The target is the elongation factor SelB fourth winged-helix domain-containing protein from a Chloroflexota bacterium.

Target sequence: MRVSDGVAFTTDAYREMAERVSAHIRANGSVTLAEVRDILSTSRKYSQALLEHMDAERITRRVGDARVLRRG

Starting nanobody, numbered sequentially along the chain: QVQLVESGGGLVQAGGSLRLSCAASGYTFSSYHSGWFRQAPGKEREGVAAMHSSINITLYADSVKGRFTISRDKGKNTVYLQMDSLKPEDTATYYCAASSLVTLDNNPDHWGQGTQVTVSS

This is the structural model for those sequences.
Amino acid sequence: MRVSDGVAFTTDAYREMAERVSAHIRANGSVTLAEVRDILSTSRKYSQALLEHMDAERITRRVGDARVLRRG
Amino acid sequence: QVQLVESGGGLVQAGGSLRLSCAASGYTFSSYHSGWFRQAPGKEREGVAAMHSSINITLYADSVKGRFTISRDKGKNTVYLQMDSLKPEDTATYYCAASSLVTLDNNPDHWGQGTQVTVSS
């Protein structure tokens, strides 16, 4: 999973990050960018790239300033 | 006082392998994550690899993906960079880094002294 020009997380890292974010959403209803940064201990830029990848894979969808799990 | 000491650098022919080690000390239950950076003569320091200290989050620069592997020995407070299929463009000073964030951005909290890797053609 590419996060910036010339930098990528491994496939296993992407799976780990996506599961942790999804677990947070299941427990709390949604996740914000700030919460993803805290959950994963990574930058705003990398956290945004992760959420965009999860949106593109139809795992999440954007609702205002947050993401929720996509049901369909 | 965080201290990072790199070792394992040297001269190797193209196609060869080296394993760098970084002995870490001086932090107490810190949230520091591990990284490797490098700087070739006349170039900016660049991130090579980073990993989260406790969960399976790892990232690499595209230029080394598939050839380099970051890992750690939790019992020894030691971080490794296994470098395989080395190329002359990998020639650089390699720095171990400690950071509160898992990123390859050029702002870790602590850096080691560096170890020289030279890859001859």

All structures and binding changes here are computed predictions, not experimental observations.

## Design 1: CDR2 and CDR3

Thr58→Ala/Ser99→Asn/Val102→Trp gives a predicted loss against the starting nanobody, which remains the template for further mutations. In CDR3, Trp102 keeps valine's backbone hydrogen bonds and adds packing against the target's Phe9, Met17 and Thr42, while position 99 has no lasting contact either way. In CDR2, however, position 58 loses its backbone bond to target Thr10, and Ile57 leaves target Phe9 and Leu40. The bulky tryptophan may displace CDR2, but the three effects cannot be separated.

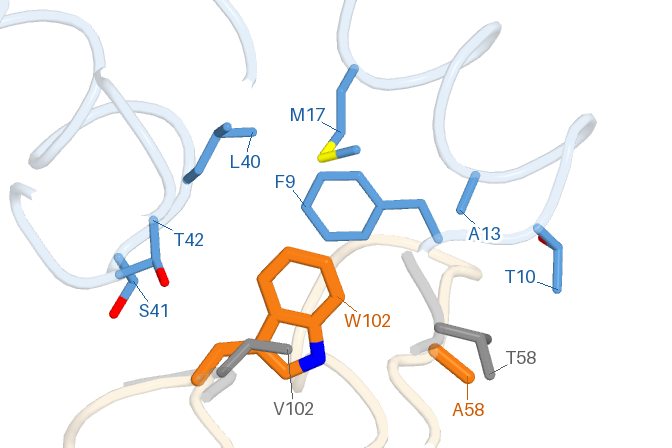
Val102→Trp and Thr58→Ala near target Phe9, Thr10, Met17 and Thr42, with old side chains gray, new ones orange and target residues blue. In every panel, a dashed line is a polar contact in that particular model; the text goes by what most predictions agree on, which may be fewer bonds.

## Design 2: positions 52, 56 and 101

With His52→Tyr/Asn56→Arg/Leu101→Pro, the predicted loss is large, and the complex cannot be reliably modelled. In the template, CDR2's His52 grazes target Leu40 and Ser41, Asn56 grazes the helix around Ala13, and CDR3's Leu101 rests against target Thr42. The larger side chains might crowd the interface, or proline might distort CDR3.

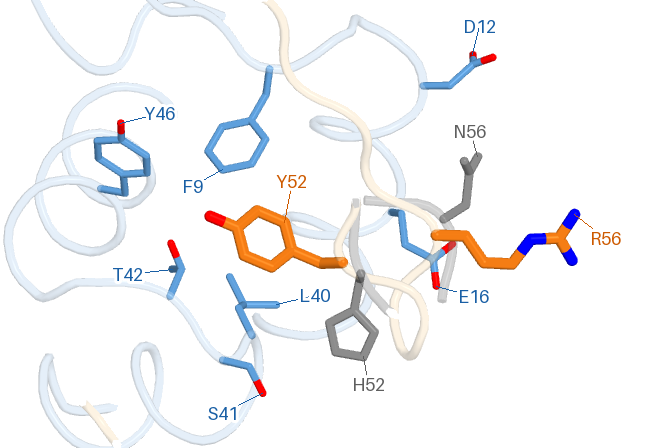
His52→Tyr and Asn56→Arg laid onto the template's pose, near target Asp12, Glu16, Leu40 and Ser41.

## Design 3: position 55

Ile55→Phe brings a predicted gain and becomes the template. Both residues lie against the target's helical Arg20, but a flat aromatic ring plausibly suits arginine better, allowing stacking or a cation–π interaction. The neighbors adjust too: binder Ile57 trades target Leu40 for Glu16, Thr58 swaps packing for another hydrogen bond to Thr10, and His33 gains a hydrogen bond to Ser41.

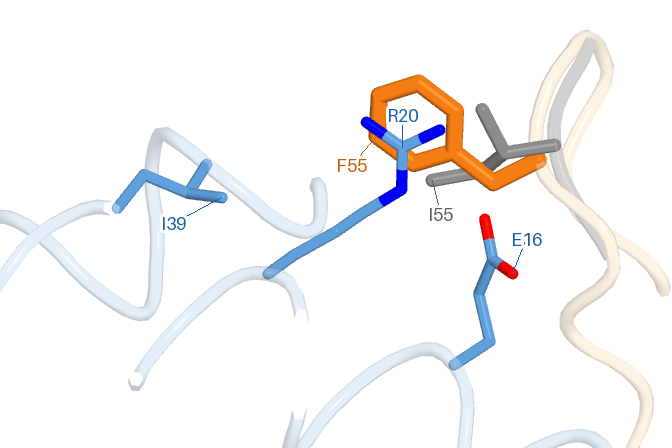
Ile55→Phe beside target Glu16, Arg20 and Ile39.

## Design 4: position 103

Thr103→Gly causes a large predicted loss. The CDR3 threonine sits against target Ser43 and Tyr46, and with glycine no dependable binding geometry emerges. Removing the side chain probably both gives up that contact and loosens the loop.

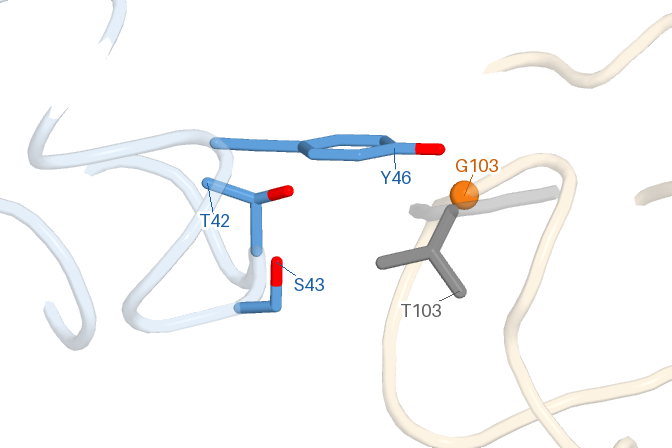
Thr103→Gly laid onto the template's pose, near target Thr42, Ser43 and Tyr46.

## Design 5: position 57

A large predicted loss follows Ile57→Arg, and the nanobody's placement becomes uncertain. Ile57 nestles against the target's Phe9, Glu16 and Met17. Although Glu16 might seem a good partner for arginine, the rest of this patch is hydrophobic and likely accommodates a long, charged side chain poorly.

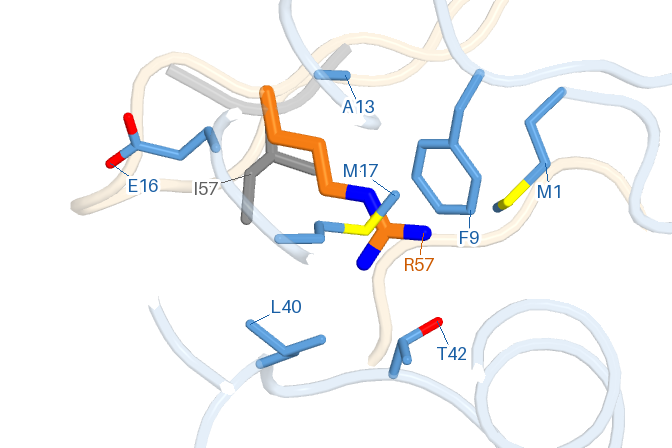
Ile57→Arg laid onto the template's pose, near target Phe9, Glu16 and Met17.

## Design 6: position 59

Leu59→Met also produces a large predicted loss. At the end of CDR2, methionine touches the same target residues as leucine (Val7, Phe9 and Tyr46), and binder Asn56 even gains contact with target Glu16. The contacts do not explain the result, though branched leucine may fit more snugly than flexible methionine.

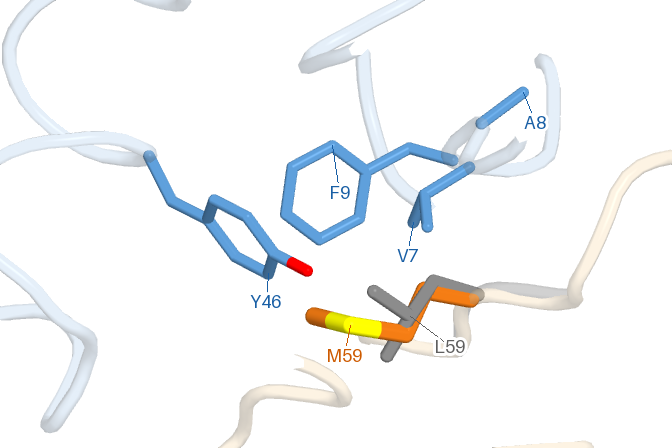
Leu59→Met among target Val7, Phe9 and Tyr46.

## Design 7: position 55

For Phe55→Ser, the model predicts a large loss and finds no convincing complex. Serine is small and polar, and offers little to replace the ring lying against target Arg20. Together with the isoleucine result, this suggests the position needs a broad nonpolar surface.

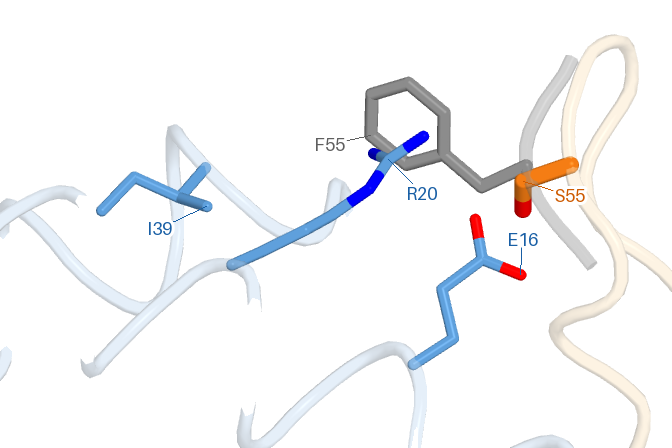
Phe55→Ser near target Glu16, Arg20 and Ile39.

## Design 8: position 56

Asn56→Gly leads to a large predicted loss, with no reliable placement on the target. Asn56 only brushes target Asp12, Ala13 and Glu16, so lost contacts hardly account for this. It may instead help shape the CDR2 turn that presents Phe55 and Ile57.

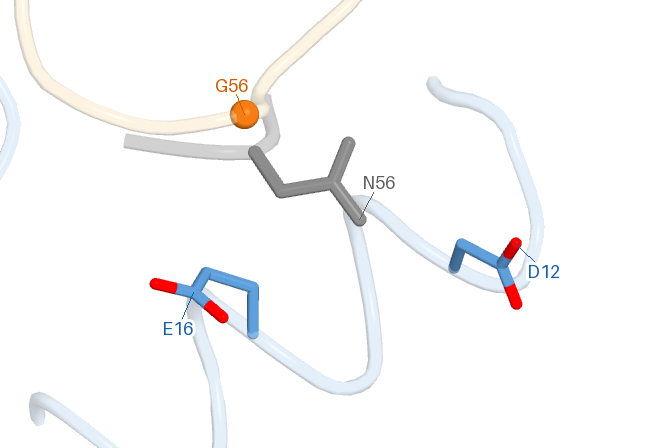
Asn56→Gly laid onto the template's pose, near target Asp12 and Glu16.

## Design 9: position 58

The prediction for Thr58→Pro is a large loss, and the binding geometry is unresolved. Thr58 hydrogen-bonds to target Thr10, including backbone to backbone. Proline has no amide hydrogen and restricts the chain's angles, so it likely disrupts this strand-like pairing.

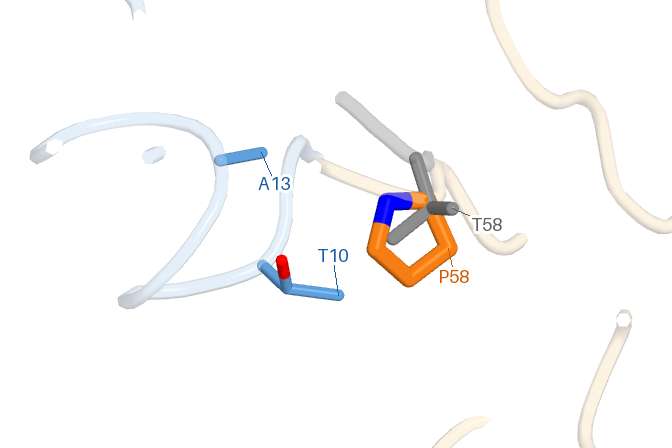
Thr58→Pro laid onto the template's pose, near target Thr10 and Ala13.

## Design 10: position 105

Asp105→Gly results in a large predicted loss, again without a trustworthy complex. This CDR3 aspartate hydrogen-bonds to target Ser4 and Tyr46, leans against the tyrosine and forms a salt bridge with Lys45. Glycine cannot supply any of the side-chain interactions, which probably explains the drop.

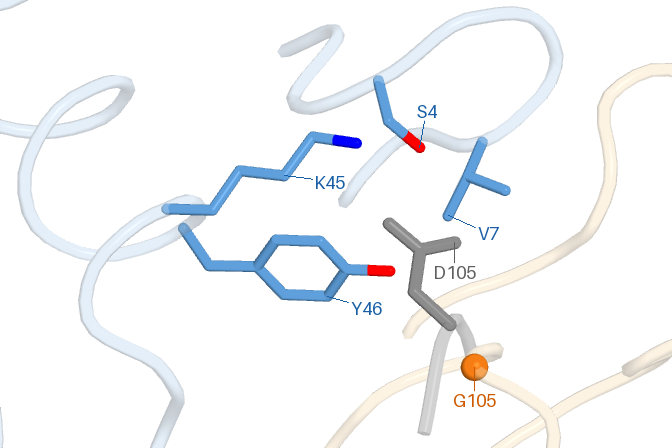
Asp105→Gly laid onto the template's pose, near target Ser4, Lys45 and Tyr46.

## Design 11: position 104

Shortening a CDR3 side chain with Leu104→Val gives a predicted loss. Leucine covers Val7 on the target's strand and makes a backbone hydrogen bond to Tyr46, whereas valine only skims both. It is still hydrophobic, but apparently too short to reach Val7 properly.

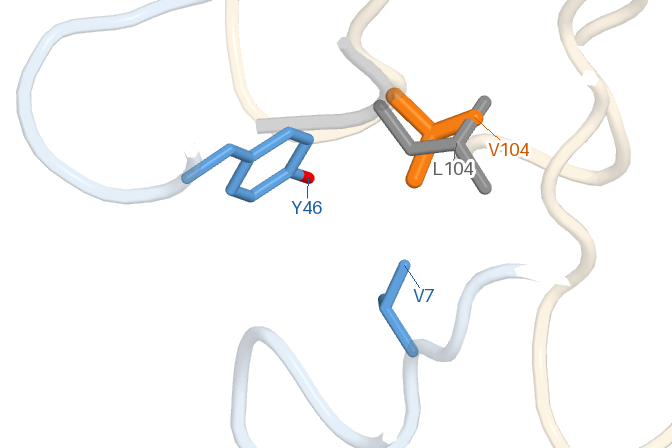
Leu104→Val beside target Val7 and Tyr46.

## Design 12: position 103

Thr103→Asp yields a predicted gain and is carried into the template. Aspartate gives up threonine's contact with target Ser43, but stays against Tyr46 and adds a hydrogen bond to it. A carboxylate is a good acceptor for a tyrosine hydroxyl, which may be the advantage. Nearby, binder Leu101 gains contact with target Ser41, while Val102 loses its backbone bond to Thr42.

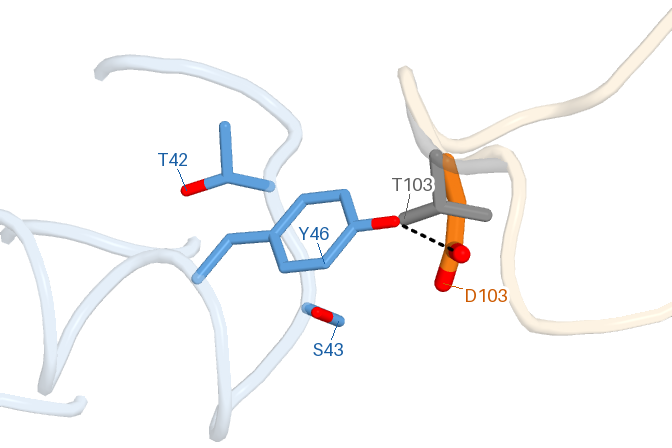
Thr103→Asp beside target Thr42, Ser43 and Tyr46.

## Design 13: position 105

With Asp105→Phe comes a large predicted loss, and the model cannot settle on a complex. In this template, Asp105 lacks the salt bridge to target Lys45 but still hydrogen-bonds to Ser4 and Tyr46. A phenyl ring cannot replace those bonds, so the site seems to need polar chemistry more than bulk.

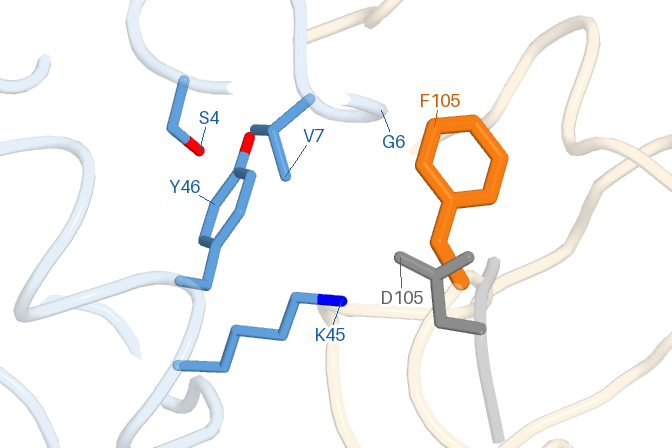
Asp105→Phe near target Ser4, Val7, Lys45 and Tyr46.

## Design 14: position 58

Thr58→Ala alone leaves predicted binding essentially unchanged, and the template keeps threonine. Alanine drops the side-chain hydrogen bond to target Thr10 but preserves the backbone one. Set beside the proline result, this suggests that the backbone is what matters here. It also makes alanine alone an unlikely cause of the loss in design 1.

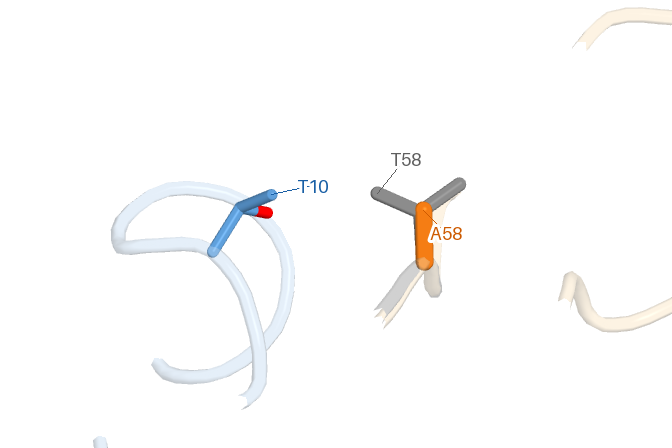
Thr58→Ala beside target Thr10.

## Design 15: positions 58, 104 and 105

Thr58→Ala/Leu104→Ile/Asp105→Glu delivers a predicted gain, and all three mutations enter the template. Ala58 keeps the backbone pairing with target Thr10. Ile104 holds on to target Val7 but loses the backbone bond to Tyr46. The longer Glu105 still hydrogen-bonds to Ser4 and Tyr46, restores the Lys45 salt bridge and reaches Val7, which binder Leu59 no longer contacts.

Since Thr58→Ala was neutral alone, the CDR3 pair is the likely source. Glutamate's reach is an attractive explanation, but no design separates it from Ile104.

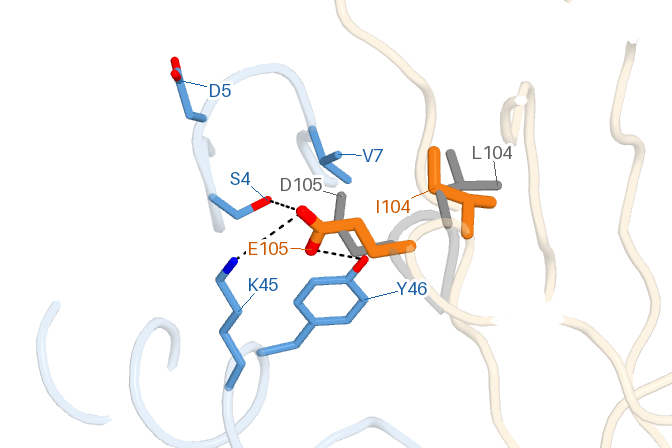
Asp105→Glu and Leu104→Ile beside target Ser4, Val7, Lys45 and Tyr46.

## Design 16: position 57

Even the conservative Ile57→Leu shows a predicted loss. Leucine retains target Phe9 and Met17 but loses Glu16, while binder Phe55 picks up Glu16 and Leu40 without making up the difference. The two isomers branch at different carbons, so this patch appears to select for shape as well as hydrophobicity.

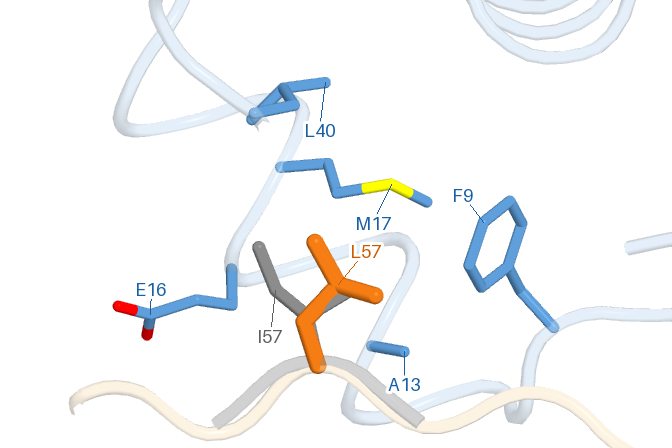
Ile57→Leu among target Phe9, Glu16, Met17 and Leu40.

## Design 17: position 33

His33→Thr incurs a large predicted loss and leaves the nanobody without a credible placement. This CDR1 histidine rests against Ser41 in a target loop and hydrogen-bonds to it. Threonine can form hydrogen bonds too, but is probably too short to span the gap.

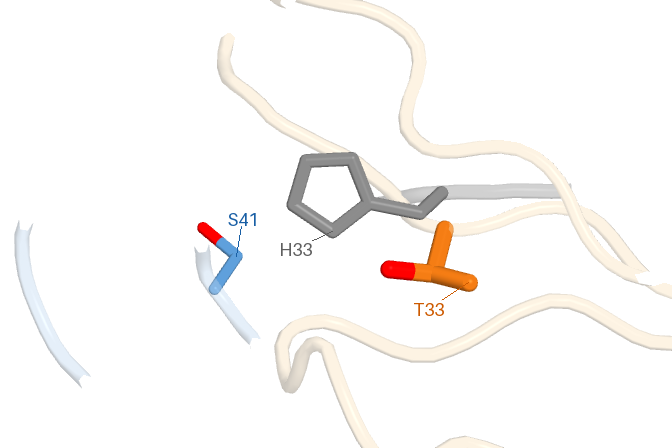
His33→Thr laid onto the template's pose, near target Ser41.

## Design 18: position 104

The model assigns Ile104→Asn a large loss and offers no dependable complex. Isoleucine makes a hydrophobic contact with target Val7, for which asparagine's polar amide is a poor substitute. With the valine result, this points to a need for both length and nonpolar character.

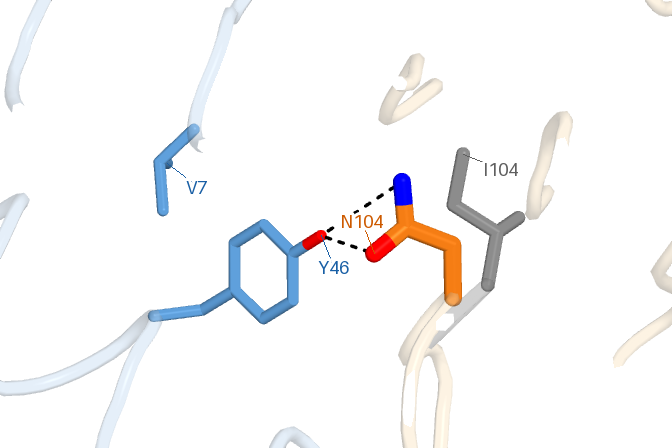
Ile104→Asn near target Val7 and Tyr46.

## The resulting nanobody

Design 15 is the best overall, carrying Ile55→Phe/Thr58→Ala/Thr103→Asp/Leu104→Ile/Asp105→Glu. Its predicted gain over the start is large, although confidence in the modelled interface is only moderate.

Final sequence: QVQLVESGGGLVQAGGSLRLSCAASGYTFSSYHSGWFRQAPGKEREGVAAMHSSFNIALYADSVKGRFTISRDKGKNTVYLQMDSLKPEDTATYYCAASSLVDIENNPDHWGQGTQVTVSS

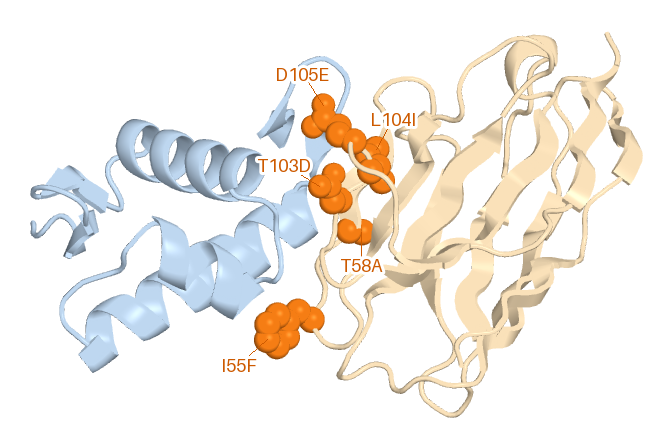
The whole final complex, with the target pale blue, the binder pale orange and side chains that differ from the start as orange spheres.

## What this target wants

In CDR2, the predictions favor well-fitted hydrophobic side chains: phenylalanine at 55 against target Arg20, isoleucine at 57 against Phe9 and Met17, and leucine at 59 against Phe9 and Tyr46. Position 58 accepts threonine or alanine, with its backbone paired to target Thr10. The unchanged framework residues Tyr60 and Asp62 extend that pairing to target Ala8 and Gly6, and Asp62 forms a salt bridge with Arg2.

In CDR3, they favor two acids flanking a hydrophobe: aspartate at 103 for target Tyr46, isoleucine or leucine at 104 for Val7, and a carboxylate at 105 for Ser4, Lys45 and Tyr46. The best combination pairs Ile104 with Glu105. Binder His33, Leu101 and Val102 hold the target's loop around Ser41.

The predictions argue against glycine at 56, 103 or 105, proline at 58, serine at 55, arginine at 57, asparagine at 104, phenylalanine at 105 and threonine at 33. Even mild swaps (leucine at 57, methionine at 59, valine at 104) are computed to weaken binding, so keeping a side chain hydrophobic is not enough without the matching shape.